# Editing a minibinder against flavin reductase

The target was flavin reductase from Pseudomonadota.

Target sequence: MADPIPSVAPELITAFKGAMRRLAATVTVISTGDGSERHGMTATAVTSVTTDPPALLICVNKTASLHPVLATGTRFCVNLLKDSHAEVAGAFGGRLQGPERFGTGDWASNAHGVPYLTDAQANLFCRVDALMLYGTHTIFVGLVEDVRLFGDISPLIYQDGRYIKAS

Starting binder sequence: SLTIKAIAQNKEDRKIVKFFIKNRLEKYGIDFSEFKDSDDFSEETFKEFLDFVESKGPKVDMSGIELGGRKSISVIVSVD

This is the structural model for those sequences.
């Protein structure tokens, strides 16, 4: 039997969603690849975990095409989008499918074949170190192996279903 | 050294966790050629996999835990 969550009031679910709309978050694209196939998705469920060692987490729906790739324990990149990257966010957030997404934005690959957006505010190159499968989603812990910074801090922000600029 | 940590809540999760552990340990040099694999991801079959892992040297710590009102299995695999 799928493990149903017992007795969750619909009002709580609605209130939870309302609360989460208030939370502002930097928009990212999570990208991975092996040099031949590339995968990516727009995401805001990203946070730092610790600096000893440098680690972050990402939260990925089990139904996302990215999920089985990450579950192999492979490498991925967290691309922190800048305020001019709304088109990239859209392409990876459902507007486009499959490899067509990588036609939006300027993408390169690192030595391990991991795609990255060359003009993102930052690229955090990670290896999957741990995972927790939880309901509909998996939390992946990524060990940060390399970081690129580009330009000034200028984030694309998502809040209340829309993209906004910081300040 | 290597430490692998994973949590699974059902048989589909155990399939993913087994694959994750196996891939990480193979890259570390653990040989799985003797393991008789199965498409059955019951708790029993999953324990058999972890017992095989432990027989090859890694330390395995498996325990039942509750997360979000669901019974879950926590697994830690360590190699010095």
């Amino acid at each position: 039997m799928a493990d149903p969550i017992p007795s969750v009031a619909p009002e709580l679910i609605t209130a939870f969603k309302g609360a989460m709309r208030r939370l502002a978050a930097t928009v990212t694209v999570i990208s991975t690849g092996d040099g031949s196939e590339r995968h990516g998705m727009t995401a805001t469920a990203v946070t730092s975990v610790t600096t000893d060692p440098p680690a972050l987490l990402i939260c990925v729906n089990k139904t996302a095409s990215l999920h089985p790739v990450l579950a192999t324990g492979t490498r991925f990149c967290v691309n922190l989008l800048k305020d001019s990257h709304a088109e990239v966010a859209g392409a990876f957030g459902g507007r486009l499918q499959g490899p067509e997404r990588f036609g939006t934005g300027d993408w390169a690959s690192n030595a391990h074949g991991v795609p990255y957006l060359t003009d993102a505010q930052a690229n955090l190159f990670c290896r999957v170190d741990a995972l927790m499968l939880y309901g509909t989603h998996t939390i992946f812990v990524g060990l940060v192996e390399d970081v690129r910074l580009f330009g000034d801090i200028s984030p694309l922000i998502y809040q209340d279903g829309r993209y906004i600029k910081a300040s | 050294s290597l430490t692998i940590k994973a949590i699974a809540q059902n048989k589909e999760d155990r399939k993913i966790v087994k694959f994750f552990i196996k891939n990480r340990l193979e890259k570390y040099g653990i040989d799985f050629s003797e393991f008789k694999d199965s498409d059955d991801f019951s708790e029993e079959t999953f324990k058999e996999f972890l017992d095989f892992v432990e027989s090859k040297g890694p330390k395995v710590d498996m325990s039942g835990i509750e997360l979000g009102g669901r019974k879950s299995i926590s697994v830690i695999v360590s190699v010095d």

Nothing here was measured; every structure and every effect on binding is a computed prediction.

## Round 1: I7V+F19L

With I7V+F19L, predicted affinity rose. In the binder's first strand, V7 kept isoleucine's backbone hydrogen bonds to target L131 and L133 and its packing against M132. Both are β-branched residues, well suited to strands. In the binder's first helix, L19 only grazed target T72, where phenylalanine had rested firmly. These contacts did not explain the gain, but the variant became the working design.

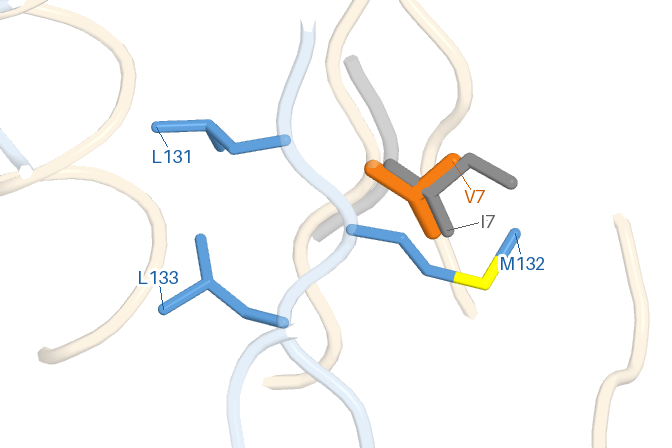
I7V beside target L131, M132 and L133, with the old side chain gray, the new one orange and the target residues blue. Throughout, dashed lines are the polar contacts of just the one model drawn; the text counts only contacts that most of the models share.

## Round 2: F20H+L67M

F20H+L67M improved predicted binding, and both edits were carried forward. Binder F20 had lain against target G73, V128, A130 and L131. The smaller, more polar histidine kept the L131 contact and hydrogen bonded to the backbone of target A71. In the binder's second strand, M67 gave up leucine's contacts with target M132 and Y134. The new hydrogen bond may have outweighed the lost packing, though neither edit was tested alone.

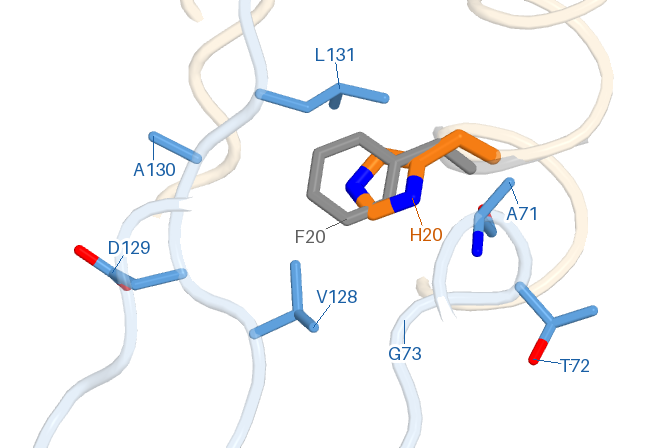
F20H among target A71, G73, V128, A130 and L131.

## Round 3: K5M+Q9L+D13Y+R24Y

After K5M+Q9L+D13Y+R24Y, predicted affinity fell sharply, and the edits were dropped. The variant could not be placed reliably, leaving only the old contacts as clues. Binder D13 had formed a salt bridge with target K62, Q9 and R24 had hydrogen bonded to the backbones of target G135 and D129 respectively, and K5 had paired backbones with target L131. Removing so much charge and polarity at once may have cost the interactions that oriented the binder.

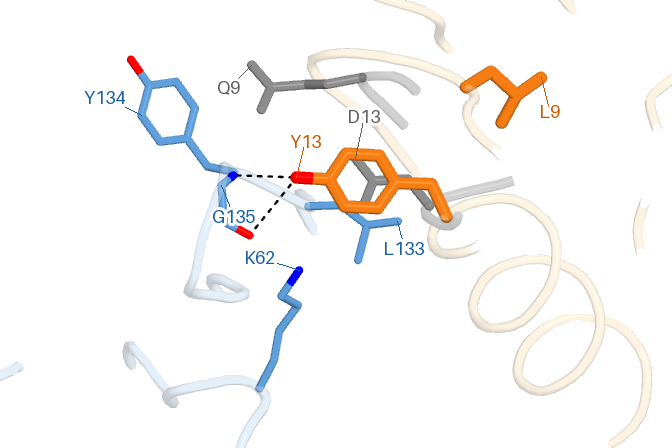
D13Y and Q9L with target K62, L133, Y134 and G135.

## Round 4: Q9M+D13Y+R24V

Q9M+D13Y+R24V greatly reduced predicted binding, so the working design stood. No dependable complex emerged. Tyrosine again put a bulky, neutral ring where binder D13 had met target K62 and L133. Methionine and valine also lacked the polar groups that binder Q9 and R24 had offered near target G135 and D129, so any of the edits could have contributed.

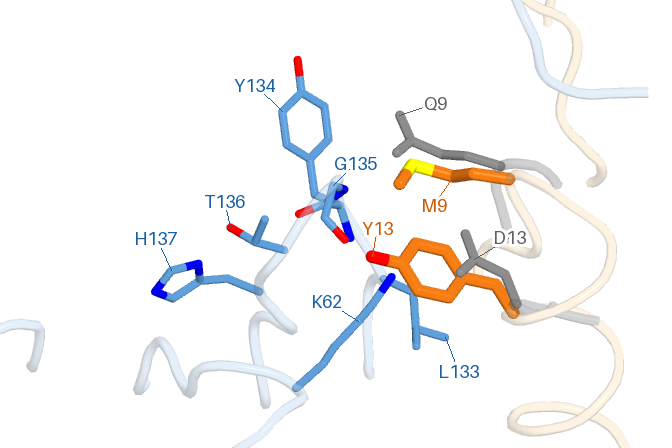
Q9M and D13Y, laid onto the earlier design's pose, near target K62 and L133 to H137.

## Round 5: D13N+H20F

The pair D13N+H20F brought a large decrease in predicted affinity and was discarded. Its position on the target was uncertain. Asparagine is nearly the shape of aspartate but is uncharged, so it could not preserve the salt bridge to target K62. Since phenylalanine had already fitted at binder position 20 in the starting design, the missing charge was the likelier cause.

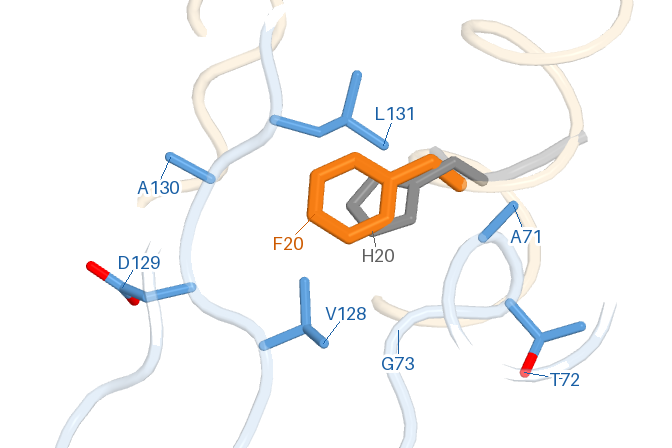
H20F beside target A71 to G73 and V128 to L131.

## Round 6: V7I+D13N

With V7I+D13N, predicted affinity fell steeply, and neither edit was kept. There was no trustworthy binding arrangement to inspect. Isoleucine at binder position 7 had previously made the same contacts as valine with target L131, M132 and L133. Suspicion therefore fell again on D13N, suggesting that a neutral amide was a poor substitute for a carboxylate opposite target K62.

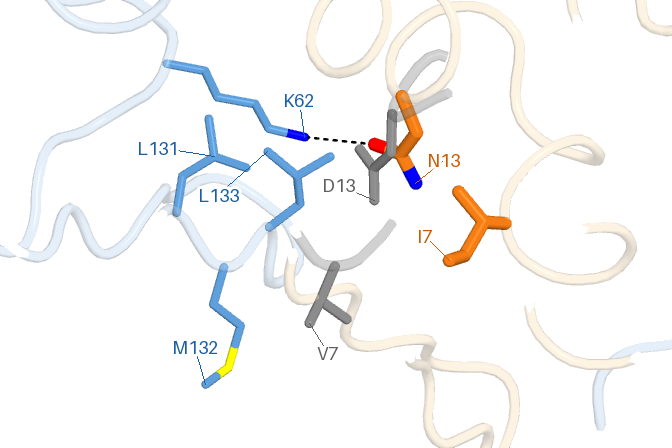
D13N and V7I with target K62, L131, M132 and L133.

## Round 7: K5D+R70N

K5D+R70N reduced predicted binding and was set aside. Binder D5 retained the backbone hydrogen bond with target L131. In the binder's third strand, N70 lost arginine's faint contacts with target D3, P4, I5 and Y134, while elsewhere binder R24 gained packing against target D129. Aspartate's poor fit to strands or the loss of those light contacts might account for the decline.

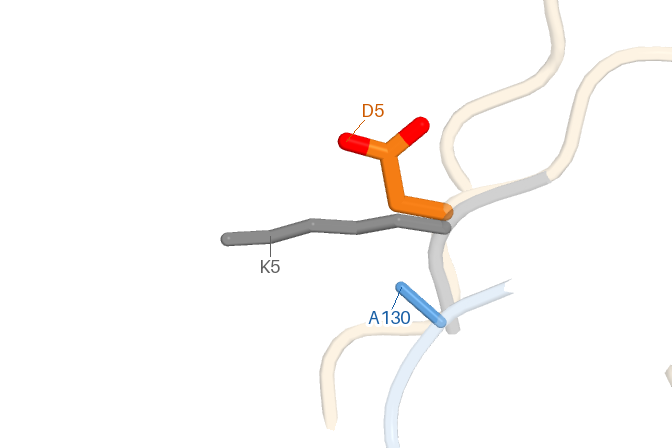
K5D next to target A130.

## Round 8: V7M+D13E

The edits V7M+D13E caused a large fall in predicted affinity and were not retained. The complex could not be modelled with confidence. Glutamate preserved the charge at binder position 13 but added a methylene, which may have spoiled the fit to target K62 and L133. Methionine, meanwhile, replaced a compact, strand-favoring residue beside target M132, so the loss could not be assigned to either edit.

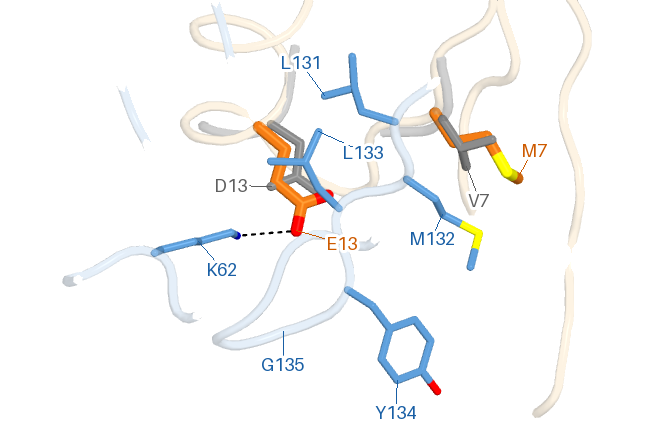
V7M and D13E near target K62 and L131 to G135.

## Round 9: V17E+N23H+K71E

Under V17E+N23H+K71E, predicted binding was much reduced, and the working design stayed as it was. The binder found no convincing placement, although the replaced residues had done little: V17 brushed target L133, N23 brushed target T72, and K71 had no lasting partner. A new charge near the hydrophobic L133 may have been costly, or the binder's own fold may have suffered.

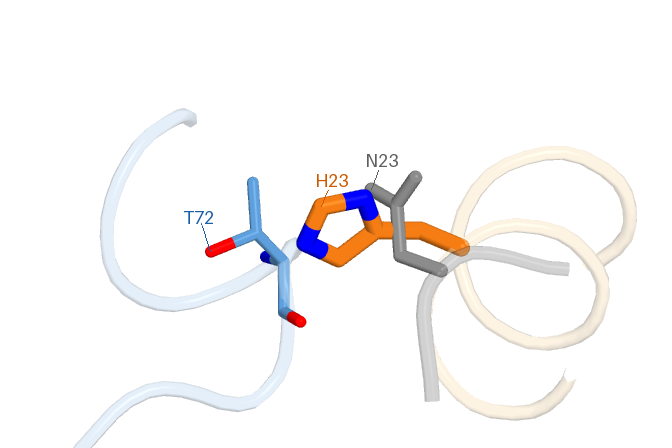
N23H beside target T72.

## Round 10: K5M+E26K

With K5M+E26K, predicted affinity decreased, and the pair was dropped. Binder M5 kept the backbone bond to target L131, and position 26 in the first helix had no persistent target contact before or after. Binder M67 even gained packing against target M132 and Y134. The contacts offered no explanation for this result.

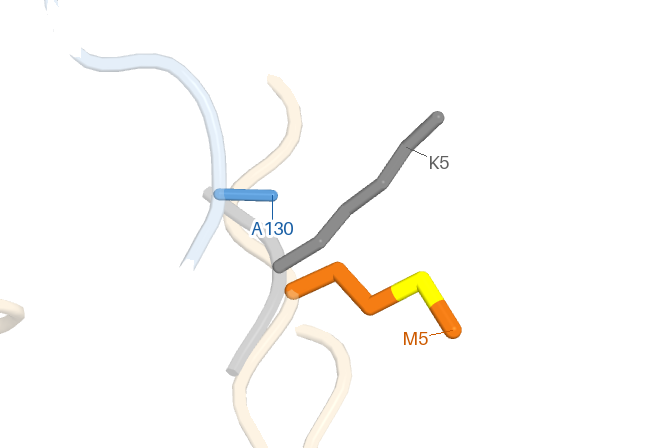
K5M next to target A130.

## Round 11: Q9V+H20D

Q9V+H20D sharply decreased predicted affinity and went no further. No reliable bound structure was obtained. Binder Q9, in a loop, had rested on target Y134 and hydrogen bonded to the G135 backbone, a bond that valine's side chain cannot make. Aspartate at binder position 20 would have brought a charge against target L131 and its largely nonpolar neighbors, plausibly a poor exchange for a ring.

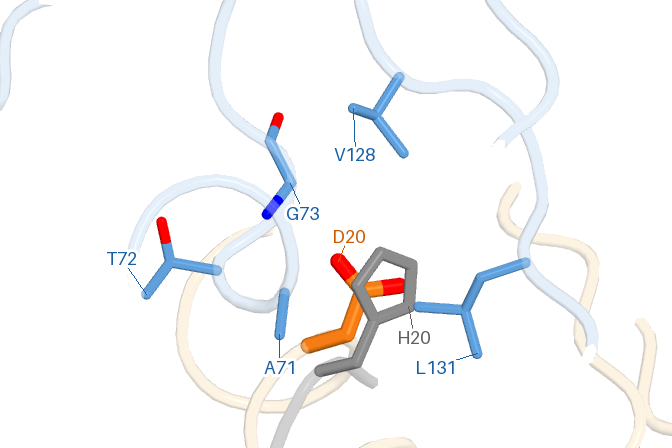
H20D among target A71, T72, G73, V128 and L131.

## Round 12: K5E+D13E+R70K+K71Y

Following K5E+D13E+R70K+K71Y, predicted affinity fell far below that of the working design, which was retained. The variant's placement was unresolved. Binder K5 had bonded to the target through its backbone, R70 had made only glancing contacts, and K71 nothing stable. That left D13E as the leading suspect and hinted that reach, as well as charge, mattered opposite target K62.

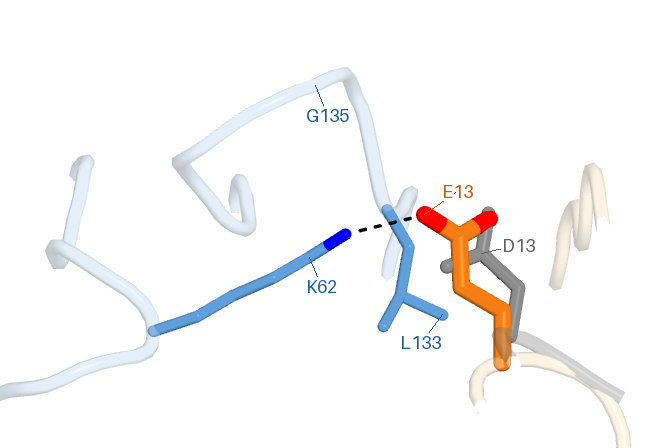
D13E with target K62, L133 and G135.

## Round 13: K5Q+L19I+H20F+N23S

K5Q+L19I+H20F+N23S increased predicted affinity and became the working design. Binder F20 traded histidine's hydrogen bond to target A71 for broad packing across G73, V128, A130 and L131. Binder S23 settled against target T72, I19 lightly met target A71 and T72, and Q5 maintained the backbone pairing. Binder Q9 lost its bond to target G135.

A closer fit along the helix may explain the gain, though no edit could be credited alone. The result also strengthened the case against D13N in round 5.

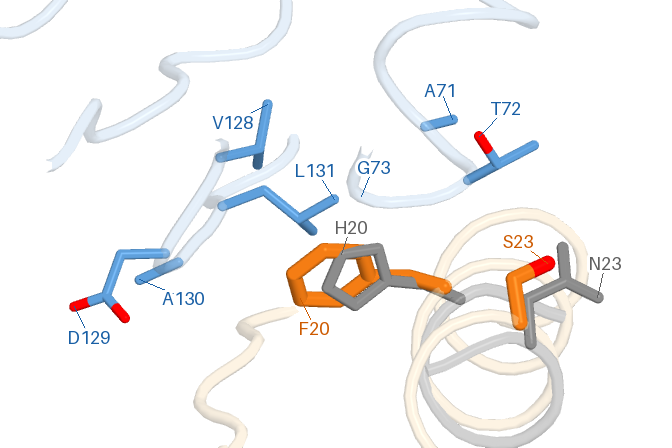
H20F and N23S facing target A71 to G73 and V128 to L131.

## Round 14: S23H+S38D+M67L

With S23H+S38D+M67L, predicted binding was greatly reduced, and the edits were discarded. Binder H23 still lay against target T72, and loop position 38 remained without a steady partner. Binder L67 regained target M132 and Y134, and Q9 recovered its bond to target G135, but R24 lost its packing against target G73. These changes hardly explained so large a drop, although histidine at position 23 had also featured in round 9's loss.

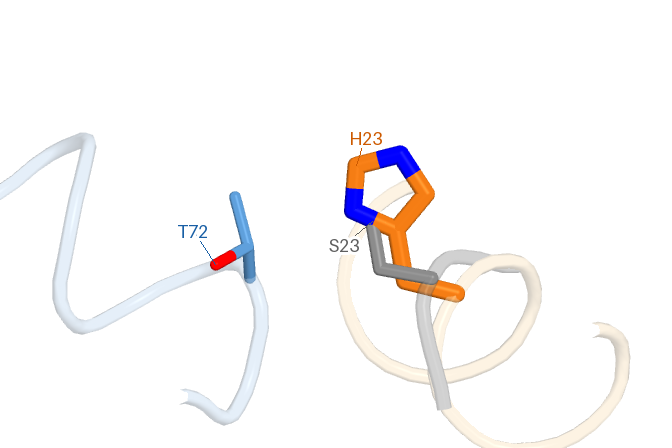
S23H beside target T72.

## Round 15: K11E+I19K+F35Y+S42N

K11E+I19K+F35Y+S42N left predicted binding essentially unchanged and was not adopted. Binder positions 11, 35 and 42 had no sustained contact with the target in either version. Binder K19 skimmed target P68, A71 and T72, and R70 gained a hydrogen bond to target Y134. Position 19 seemed to lie at the rim of the interface, where a lysine's charge could stay in water.

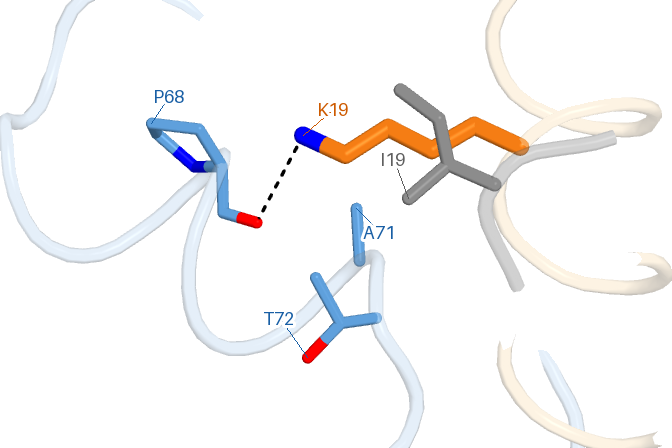
I19K near target P68, A71 and T72.

## Round 16: D13E+R24N

After D13E+R24N, predicted affinity decreased steeply, so the working design held. No credible complex was produced. Binder R24 had leaned on target G73 while sitting near the like-charged target R127. Asparagine should have eased that repulsion, but any benefit was apparently outweighed by lost packing, by the longer acid opposite target K62, or by both.

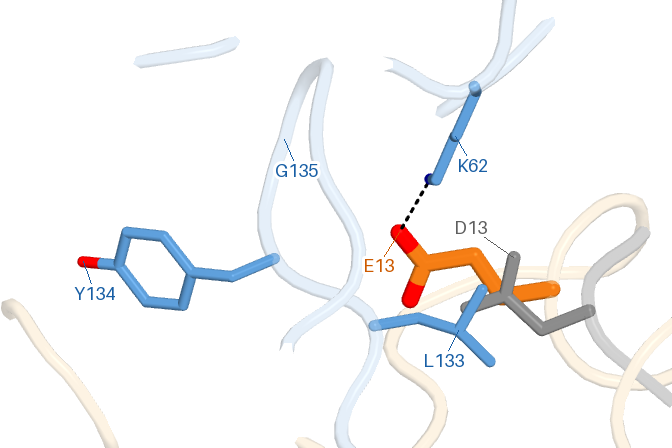
D13E beside target K62, L133, Y134 and G135.

## Round 17: Q5P+I19K+S23N+Y28H

Q5P+I19K+S23N+Y28H produced a large fall in predicted affinity and was rejected. Proline has no backbone NH to donate, and binder P5 lost the hydrogen bond to target L131. The binder shifted: its A6 left target L131 and its V7 let go of L131 and M132, while its S72 met target M132 and Y134 and its I73 paired with target L133.

Binder K19 and N23 both rested on target T72, and position 28 still had no regular partner. Disruption of the strand by proline was thus the most plausible cause.

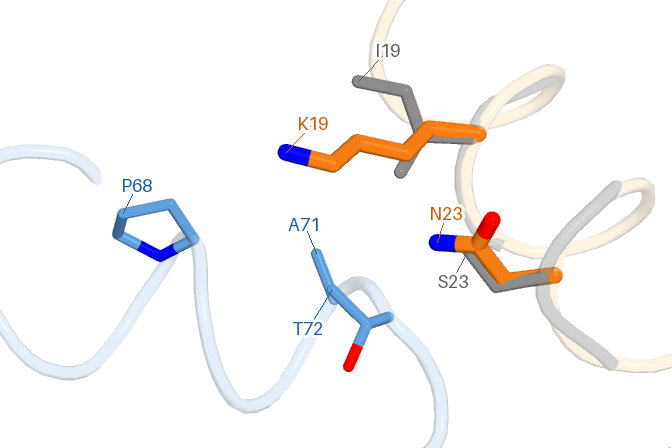
I19K and S23N with target P68, A71 and T72.

## Round 18: I16W+K27R+D80N

With I16W+K27R+D80N, predicted affinity rose, and the edits were kept. Binder W16 preserved isoleucine's contacts with target H67 and L133, and its broad ring also reached P68 and A71. Where binder K27 had only grazed the target, R27 hydrogen bonded to the backbones of T72 and G73 and to the T72 side chain, and lay against T72 and T74. Arginine's flat, donor-rich tip is well suited to such exposed oxygens.

Binder I19 also closed onto target T72, while position 80 stayed uninvolved. W16 and R27 probably supplied the gain, in unknown proportions.

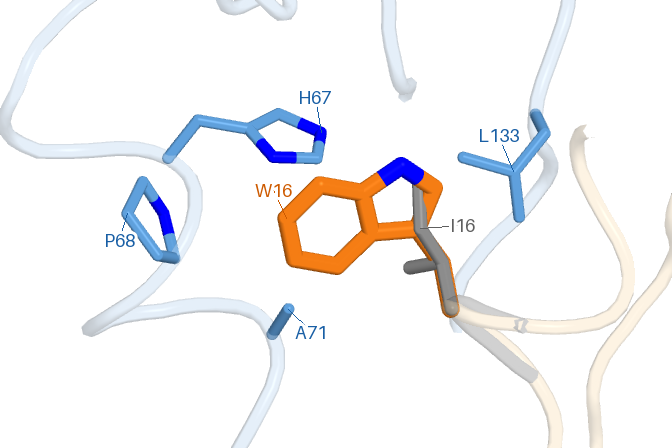
I16W among target H67, P68, A71 and L133.

## The final design: K5Q+I7V+I16W+F19I+N23S+K27R+L67M+D80N

The design from round 18 was the best overall, with a confidently modelled interface and predicted binding far better than at the start.

Final binder sequence: SLTIQAVAQNKEDRKWVKIFIKSRLERYGIDFSEFKDSDDFSEETFKEFLDFVESKGPKVDMSGIEMGGRKSISVIVSVN

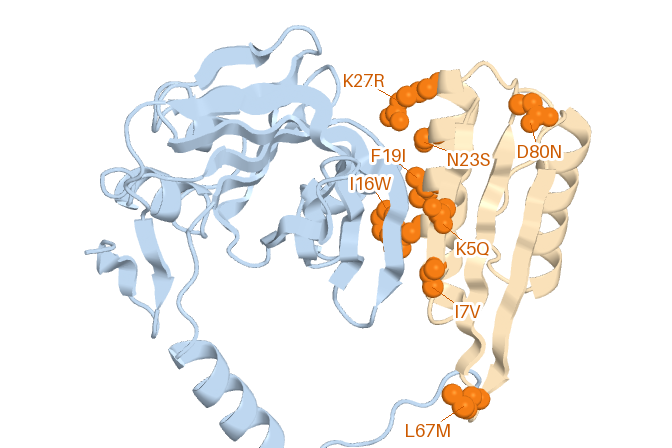
The whole final complex, with the target pale blue, the binder pale orange and side chains that differ from the start as orange spheres.

## What this target wants from a binder

The predictions favored a binder strand paired with the backbone of target L131 and L133. Binder positions 5 to 7 carried this contact, ending with glutamine at 5 and a compact valine at 7 against target M132. Just beyond, binder Q9 rested on target Y134.

They also favored a helix with aspartate at position 13, opposite target K62. Every variant with tyrosine, asparagine or glutamate there fared far worse, although each carried other edits too. The best helix offered a large aromatic at 16 for target H67, P68, A71 and L133, and phenylalanine at 20 for target G73, V128, A130 and L131, where histidine was also workable. Around target T72, it placed isoleucine at the fairly tolerant position 19, a small serine at 23 and a hydrogen-bonding arginine at 27.

Above all, the predictions argued against replacing binder D13 or putting proline in the pairing strand. More tentatively, since these edits came in groups, they disfavored acidic residues at binder positions 5, 17 and 20, hydrophobic replacements for Q9, and histidine at 23.